Interviewer: The target is diadenosine tetraphosphate (Ap4A) hydrolase, of the HIT family.

Target sequence: MKSGGDSRCPFCQDMPWALHNELGFAVYDRTPVNPGHLLLIPFRHVADWFDCTPQEHQALLELAAQGRALLLREHRPDGFNLGVNCGRAAGQSIFHVHLHLIPRYDGDMAEPLGGVRGVIPARQKY

Starting minibinder: MTREERVERNRRRIEIFRKAMAAAEEKDPGAAEALANAMGDPEALRRVVAYYYRLYVGGDLSPFR

Predicted complex (target, then binder):
């Protein structure tokens, strides 16, 4: 790895990952949206998703596929949201890339149609 | 089980989960860590969620039985 760690960054510390590969790891979110909520995180301290290397993007998407398989076995969700907060305006609060893999269960909210449009709640529905 | 019955069961199970997590986060940071660490073991997670729900929230746990 060419990245330097940041001792103040929680994602640069030793974490109890559920999965890993050469360039990243998956951990369970400590404030999960639903049972099984995973964060997919590059080992390198990089703040913005768009500053990841193509190899890091590929590694994180491979972790997403592995995470989905794991969650299907263990939690049996009915669907998933995959998303990343890029920048403070989008709600990023820790400036080390973390991709959310959020398992979804039929009934987990009254009106799920729209999905990630719900980042602006008034605009979730078409 | 019908689709509507499954949806309602999930709704109740997720409500229990979210209330237990919120209470644990507010009242006991060590309990929130225990819940997070149990996430990789669904049986353990079920027990931890039921324990904290009963302790801090109270109510019907039948969706977890």
């Amino acid at each position: 790895m060419k990245s330097g760690g940041d001792s103040r960054c929680p994602f640069c510390q030793d974490m109890p990952w559920a999965l890993h590969n050469e360039l990243g790891f998956a951990v369970y979110d400590r404030t999960p949206v639903n049972p099984g909520h995973l964060l997919l995180i590059p080992f390198r301290h990089v703040a913005d998703w768009f500053d990841c290397t193509p190899q890091e993007h590929q590694a994180l998407l491979e972790l997403a596929a592995q995470g989905r398989a794991l969650l299907l076995r263990e939690h049996r969700p009915d669907g998933f949201n995959l998303g990343v907060n890029c920048g403070r305006a989008a709600g990023q609060s820790i400036f080390h890339v973390h991709l959310h893999l959020i398992p979804r269960y039929d009934g987990d909210m009254a009106e799920p149609l729209g999905g990630v449009r719900g980042v602006i709640p008034a605009r979730q529905k078409y | 089980m019908t689709r509507e019955e499954r949806v309602e069961r999930n709704r109740r199970r997720i409500e229990i989960f979210r209330k237990a997590m919120a209470a644990a986060e507010e009242k006991d940071p060590g309990a929130a860590e225990a819940l997070a660490n149990a996430m990789g073991d669904p049986e353990a997670l079920r027990r931890v969620v039921a324990y904290y729900y009963r302790l801090y929230v109270g109510g019907d746990l039948s969706p977890f039985r």

Designer: All structures and binding changes here are computed predictions, not measurements.

Interviewer: In the binder, E25 on helix 1 grazes target R30 and T31, and A36 on helix 2 rests against R30. Should E25Y with A36L be considered a gain-of-binding mutant?

Designer: Yes, it is predicted to gain binding, and becomes the parent for further replacements. Y25 lies against target R30 and T31 and hydrogen-bonds to the R30 backbone, while L36 reaches Y28 as well as R30. Binder R11 also meets target G107. The larger side chains probably cover this patch better, though their contributions can't be separated.

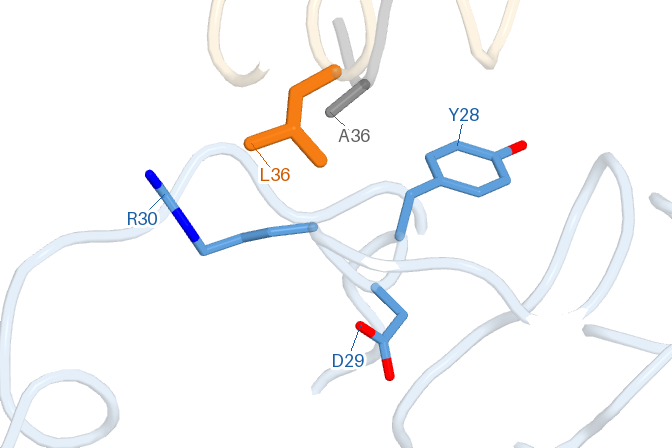
A36L beside target Y28, D29 and R30, with the old side chain gray, the new one orange and target residues blue. Only one of the repeated predictions is pictured each time, with dashes for its possible hydrogen bonds; the description keeps to bonds found in a majority of the models.

Interviewer: Binder R3 has no stable contact, and R11 touches target G107. Rank R3E with R11P against the parent: which binds more strongly?

Designer: The parent, by a wide predicted margin. The mutant has no reliable bound arrangement. Proline may disrupt helix 1, and glutamate may suit the nearby acidic surface poorly.

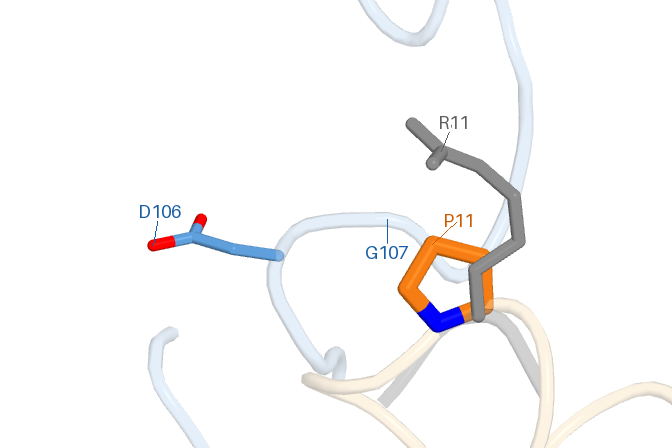
R11P overlaid on the parent's pose, near target D106 and G107.

Interviewer: Next come R11Y, F17V, Y25F and P42T. On the target, the old residues touch G107; P32, N34 and P35; R30 and T31; and E74, respectively. Is binding better, worse or the same?

Designer: Far worse in the prediction, with no trustworthy placement. Losing the F17 ring and Y25 hydroxyl could cost packing and a hydrogen bond, but no single replacement can be blamed.

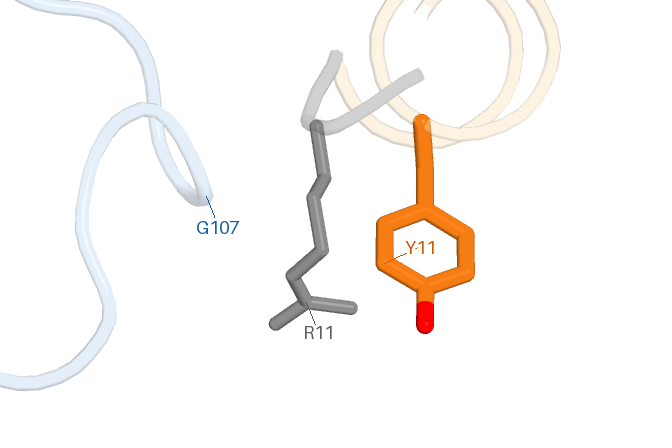
R11Y beside target G107.

Interviewer: Binder R18 hydrogen-bonds to target N34 and the backbones of V33 and D108. Is R18M worth synthesizing for tighter binding?

Designer: No, it is expected to bind far worse. M18 only rests on target P32, and binder F17 loses its contacts with P32 and N34. Arginine can donate several hydrogen bonds at once, apparently tying two target loops to the binder. Methionine's side chain cannot, and new contacts at target G107 don't compensate.

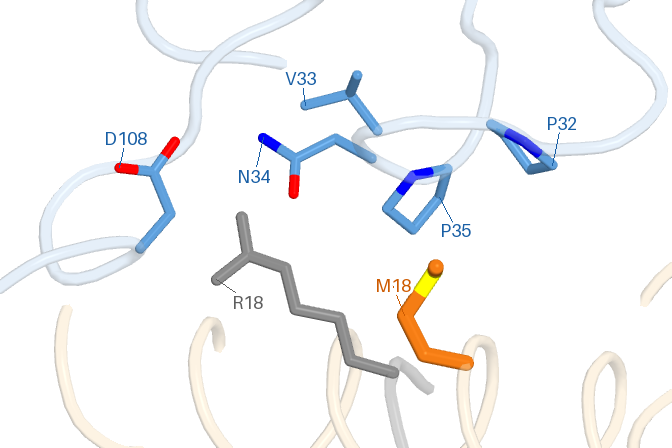
R18M among target P32, V33, N34, P35 and D108.

Interviewer: Binder M39 nestles among target Y28, P32, P35 and G36, with a backbone hydrogen bond to H75. If the parent acquires M39Y, which way does binding move?

Designer: Downward, the model predicts. Y39 keeps target Y28 and P32 and adds packing and a hydrogen bond at R30, but gives up P35, G36 and H75. A rigid ring probably cannot follow this surface as flexible methionine does.

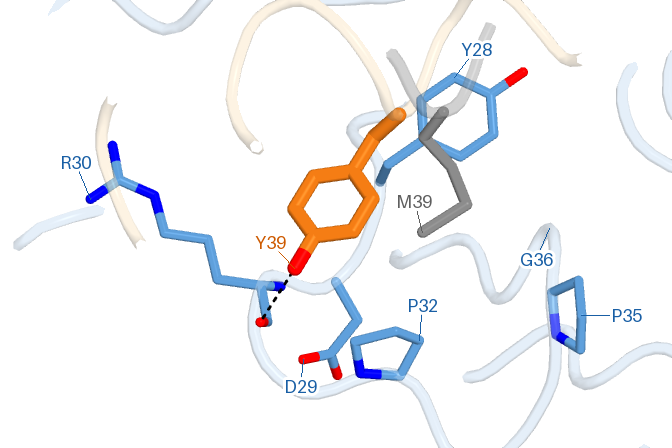
M39Y with target Y28, R30, P32, P35 and G36.

Interviewer: Binder N10 hydrogen-bonds to target D78 and the D106 backbone and touches Y105. Binder Y25 meets target R30 and T31, while L35 and M39 share target P32. Is N10H, Y25E, L35Y and M39W a gain-of-binding combination?

Designer: No, it loses heavily in predicted binding, and no dependable complex emerges. Three bulkier side chains may crowd the interface, but there are no reliable contacts to confirm that.

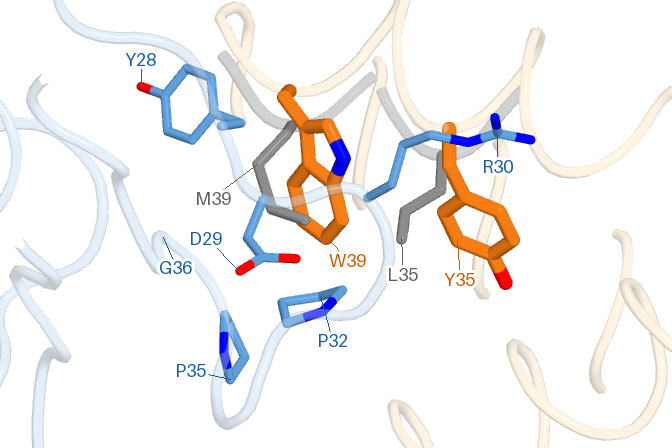
M39W and L35Y near target Y28, R30, P32 and P35.

Interviewer: Binder I14 sits against target P35, Y105 and D108, while N10, R18 and Y25 all hydrogen-bond to the target's backbone. Which binds more strongly, the parent or a mutant with N10W, I14F, R18N and Y25F?

Designer: The parent is predicted to be much stronger, and the mutant's position is uncertain. Altering three hydrogen-bonding side chains while enlarging I14 plausibly spoils both polar pairing and fit.

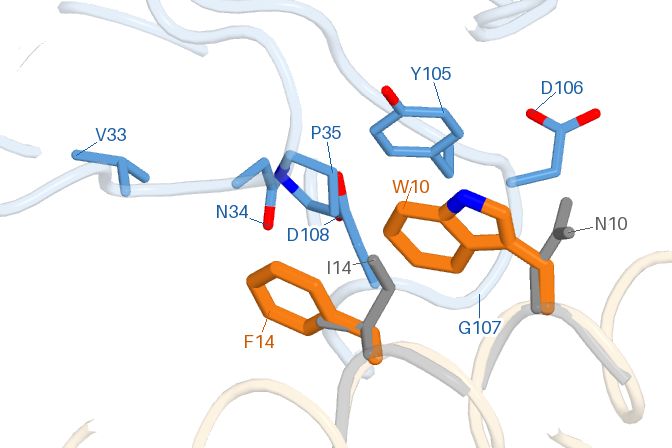
I14F and N10W overlaid on the parent's pose, near target P35, Y105, D106 and D108.

Interviewer: Binder V7 touches target D106, and F17 covers target P32, N34 and P35. Is V7Y with F17M better, worse or the same?

Designer: Much worse, as modelled. Y7 adds target G107, but M17 misses P32. Binder R18 also loses its bond to target V33, and Y25 its packing against target R30. A flat ring at 17 may suit the two prolines better, though Y7 could share the blame.

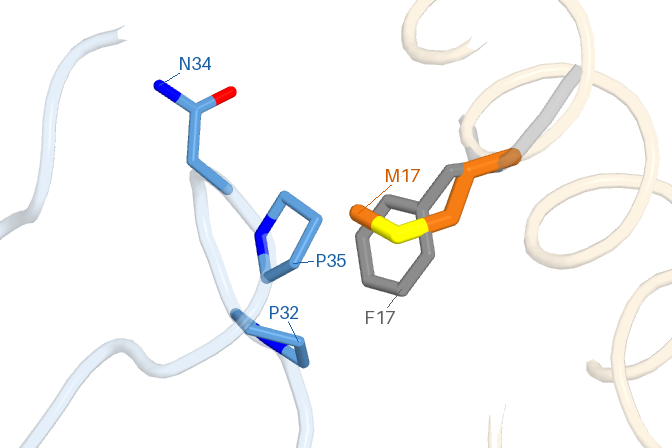
F17M beside target P32, N34 and P35.

Interviewer: Binder F17 and M39 both lean on the target loop carrying P32 and P35. Is F17N with M39L worth making for tighter binding?

Designer: No, its computed binding is far weaker, with no convincing docked position. Small, polar asparagine and branched leucine may both match that largely nonpolar patch poorly.

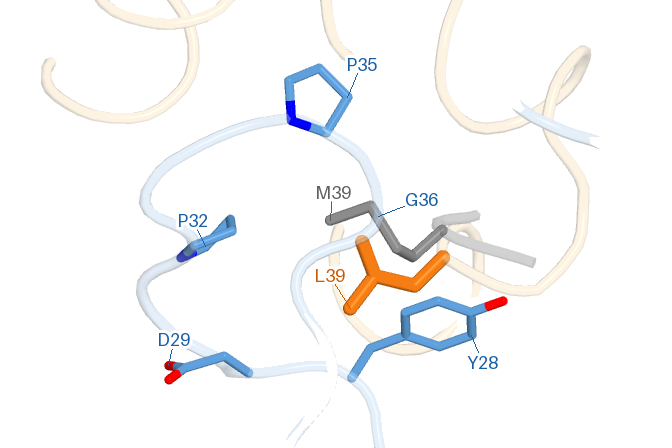
M39L overlaid on the parent's pose, near target Y28, P32, P35 and G36.

Interviewer: Binder A32 just brushes target R30, and P42 on helix 3 touches target E74. Suppose the parent acquires A32E and P42S: where does binding go?

Designer: Sharply downward in the model. Neither new residue holds a contact, and the binder shifts. Despite new contacts at target G107 and E74, it loses the R18 bond to target D108 and some packing on target Y28 and R30. Serine may alter how helix 3 begins, but this pair doesn't isolate it.

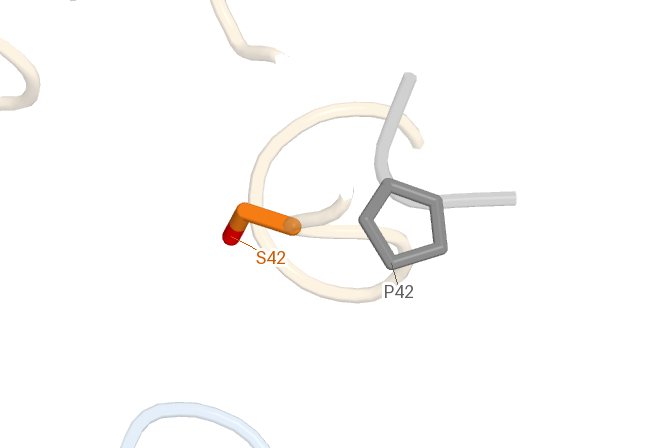
P42S with the parent overlaid on the mutant's pose and no target residue near enough to draw.

Interviewer: Binder N10 bonds to target D78 and D106, while A32 hardly reaches target R30. Should N10T with A32S count as a gain of binding?

Designer: No, a large loss is predicted. S32 hydrogen-bonds to target R30, but T10 merely touches Y105 and D106, making neither of asparagine's bonds. Threonine is probably too short to bridge those partners.

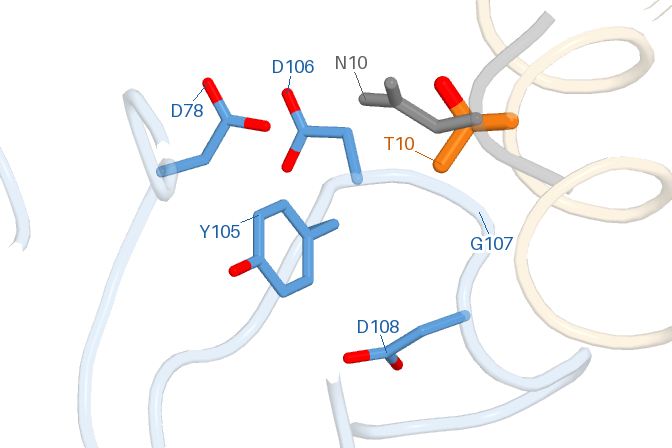
N10T among target D78, Y105 and D106.

Interviewer: Now take N10L, R11Q, F17M and P42R. The old residues meet the target at D78, Y105 and D106; G107; P32, N34 and P35; and E74, respectively. How does this rank against the parent?

Designer: The parent is expected to bind far more strongly, and the mutant cannot be placed with confidence. Leucine's side chain can't replace the N10 hydrogen bonds, which is one possible cause among several.

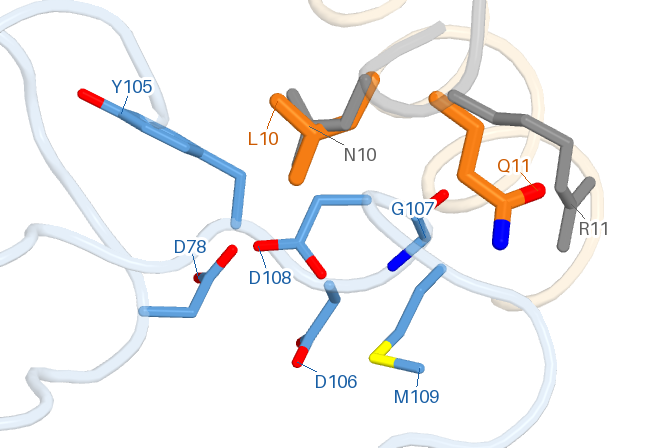
N10L and R11Q overlaid on the parent's pose, near target D78, Y105, D106 and G107.

Interviewer: Binder L35 touches target P32, and L36 lies against target Y28 and R30. Is L35A with L36R better, worse or the same?

Designer: About the same by prediction, so the parent stays. A35 makes no lasting contact. R36 keeps target Y28 and R30 and adds P16, but puts a positive charge beside R30. Binder E33 and R3 form salt bridges to target R30 and D106, respectively, so gains and losses may cancel.

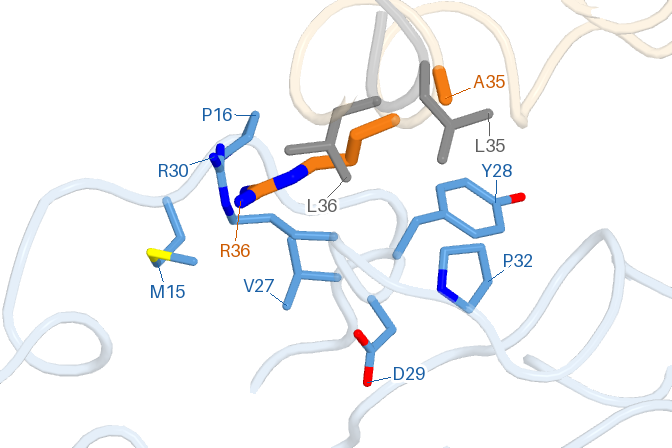
L36R and L35A with target P16, Y28, R30 and P32.

Interviewer: Binder F17 spans target P32, N34 and P35, and L35 also meets P32. Would F17A with L35F be worth synthesizing to tighten binding?

Designer: No, it is predicted to bind worse. Neither new side chain steadily engages the target. Binder N10 loses its bond to target D78, and I14 its contact with target Y105. The F17 ring may help seat helix 1, and a ring at 35 doesn't appear to take over its contacts.

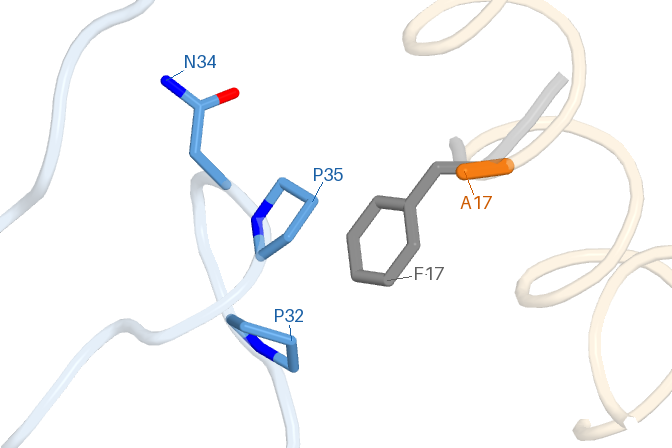
F17A beside target P32, N34 and P35.

Interviewer: Binder P42 rests on target E74. If the parent takes only P42A, which direction does binding move?

Designer: Upward, according to the model, making this the new parent. A42 touches target H75, binder L45 reaches target P35, and binder R3 forms a salt bridge with target D106. Alanine may let helix 3 settle more favorably, even though binder D41 approaches the like-charged target E74 and Y25 loses its packing on target R30.

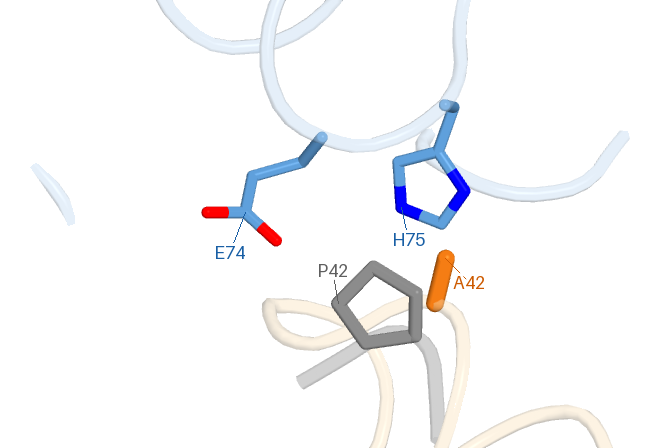
P42A beside target E74 and H75.

Interviewer: Binder V7 touches target D106, and A42 now meets target H75. Is V7R with A42S a gain-of-binding mutant?

Designer: No, predicted binding falls steeply. R7 forms a salt bridge with target D106 and touches G107, but S42 holds no contact. Binder R11 loses target G107, and R18 its bond to target D108. Both mutants carrying S42 lose that bond, which casts suspicion on serine, though it never appears alone.

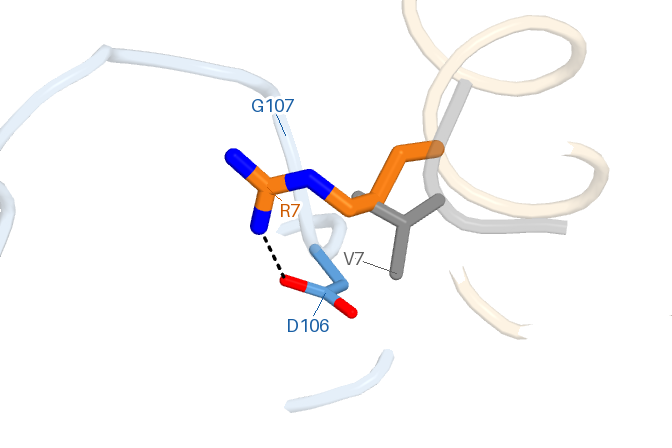
V7R beside target D106 and G107.

Interviewer: Binder A32 skims target R30, while L35, L55 and F64 have no persistent contact in this parent. Which binds more strongly, the parent or a mutant with A32E, L35F, L55K and F64L?

Designer: The mutant appears stronger in the prediction and is kept. E32 packs against target R30 and forms a salt bridge with it. The other three still make no steady contact, and binder L45 loses target P35. Charge pairing is a plausible reason, but A32E isn't isolated. Alongside P42S it makes no such bridge, so any benefit seems to depend on how the binder sits.

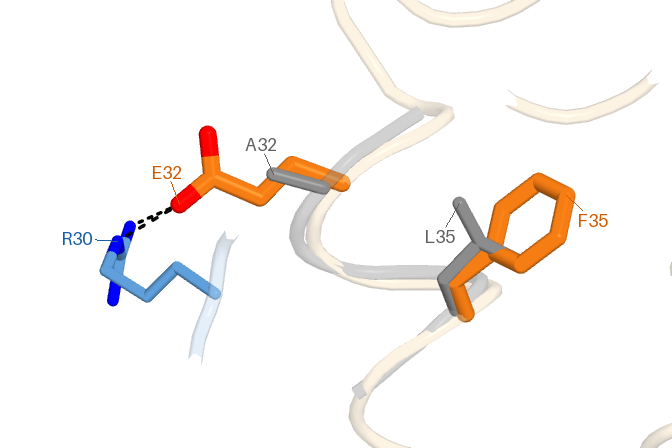
A32E and L35F with target R30.

Interviewer: Which design is best overall?

Designer: That last mutant, which has a confidently modelled interface and is predicted to bind far better than the start. It carries E25Y, A32E, L35F, A36L, P42A, L55K and F64L.

Final sequence: MTREERVERNRRRIEIFRKAMAAAYEKDPGAEEAFLNAMGDAEALRRVVAYYYRKYVGGDLSPLR

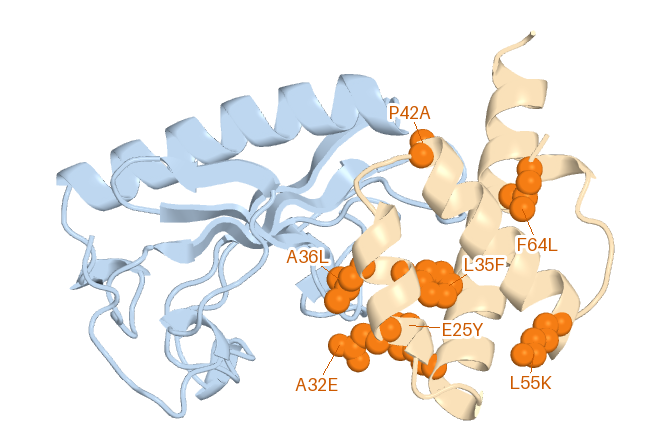
The whole final complex, with the target pale blue, the binder pale orange and side chains that differ from the start as orange spheres.

Interviewer: What does this target want from a binder?

Designer: The predictions favor hydrogen-bonding side chains on helix 1 beside a nonpolar core. Arginine at 18, linking target V33, N34 and D108, has the clearest support. Asparagine at 10 bridges target D78 and D106, an acidic patch that binder R3 and R6 complement. Binder I14, F17, M21 and M39 cover the target loop around P32 and P35, with an aromatic ring apparently preferred at 17 and flexible methionine at 39.

Around target Y28 and R30, the favored designs have tyrosine at 25, leucine at 36 and, in the best, glutamate at 32, though each arrives with other replacements. Near target E74 and H75, alanine at 42 improves predicted binding by itself.

The predictions argue against giving up the R18 hydrogen bonds or putting a ring at 39. Less directly, they disfavor replacing N10 or F17, proline within helix 1, and serine at 42. An added contact at the edge seldom seems to repay a lost hydrogen bond at the center.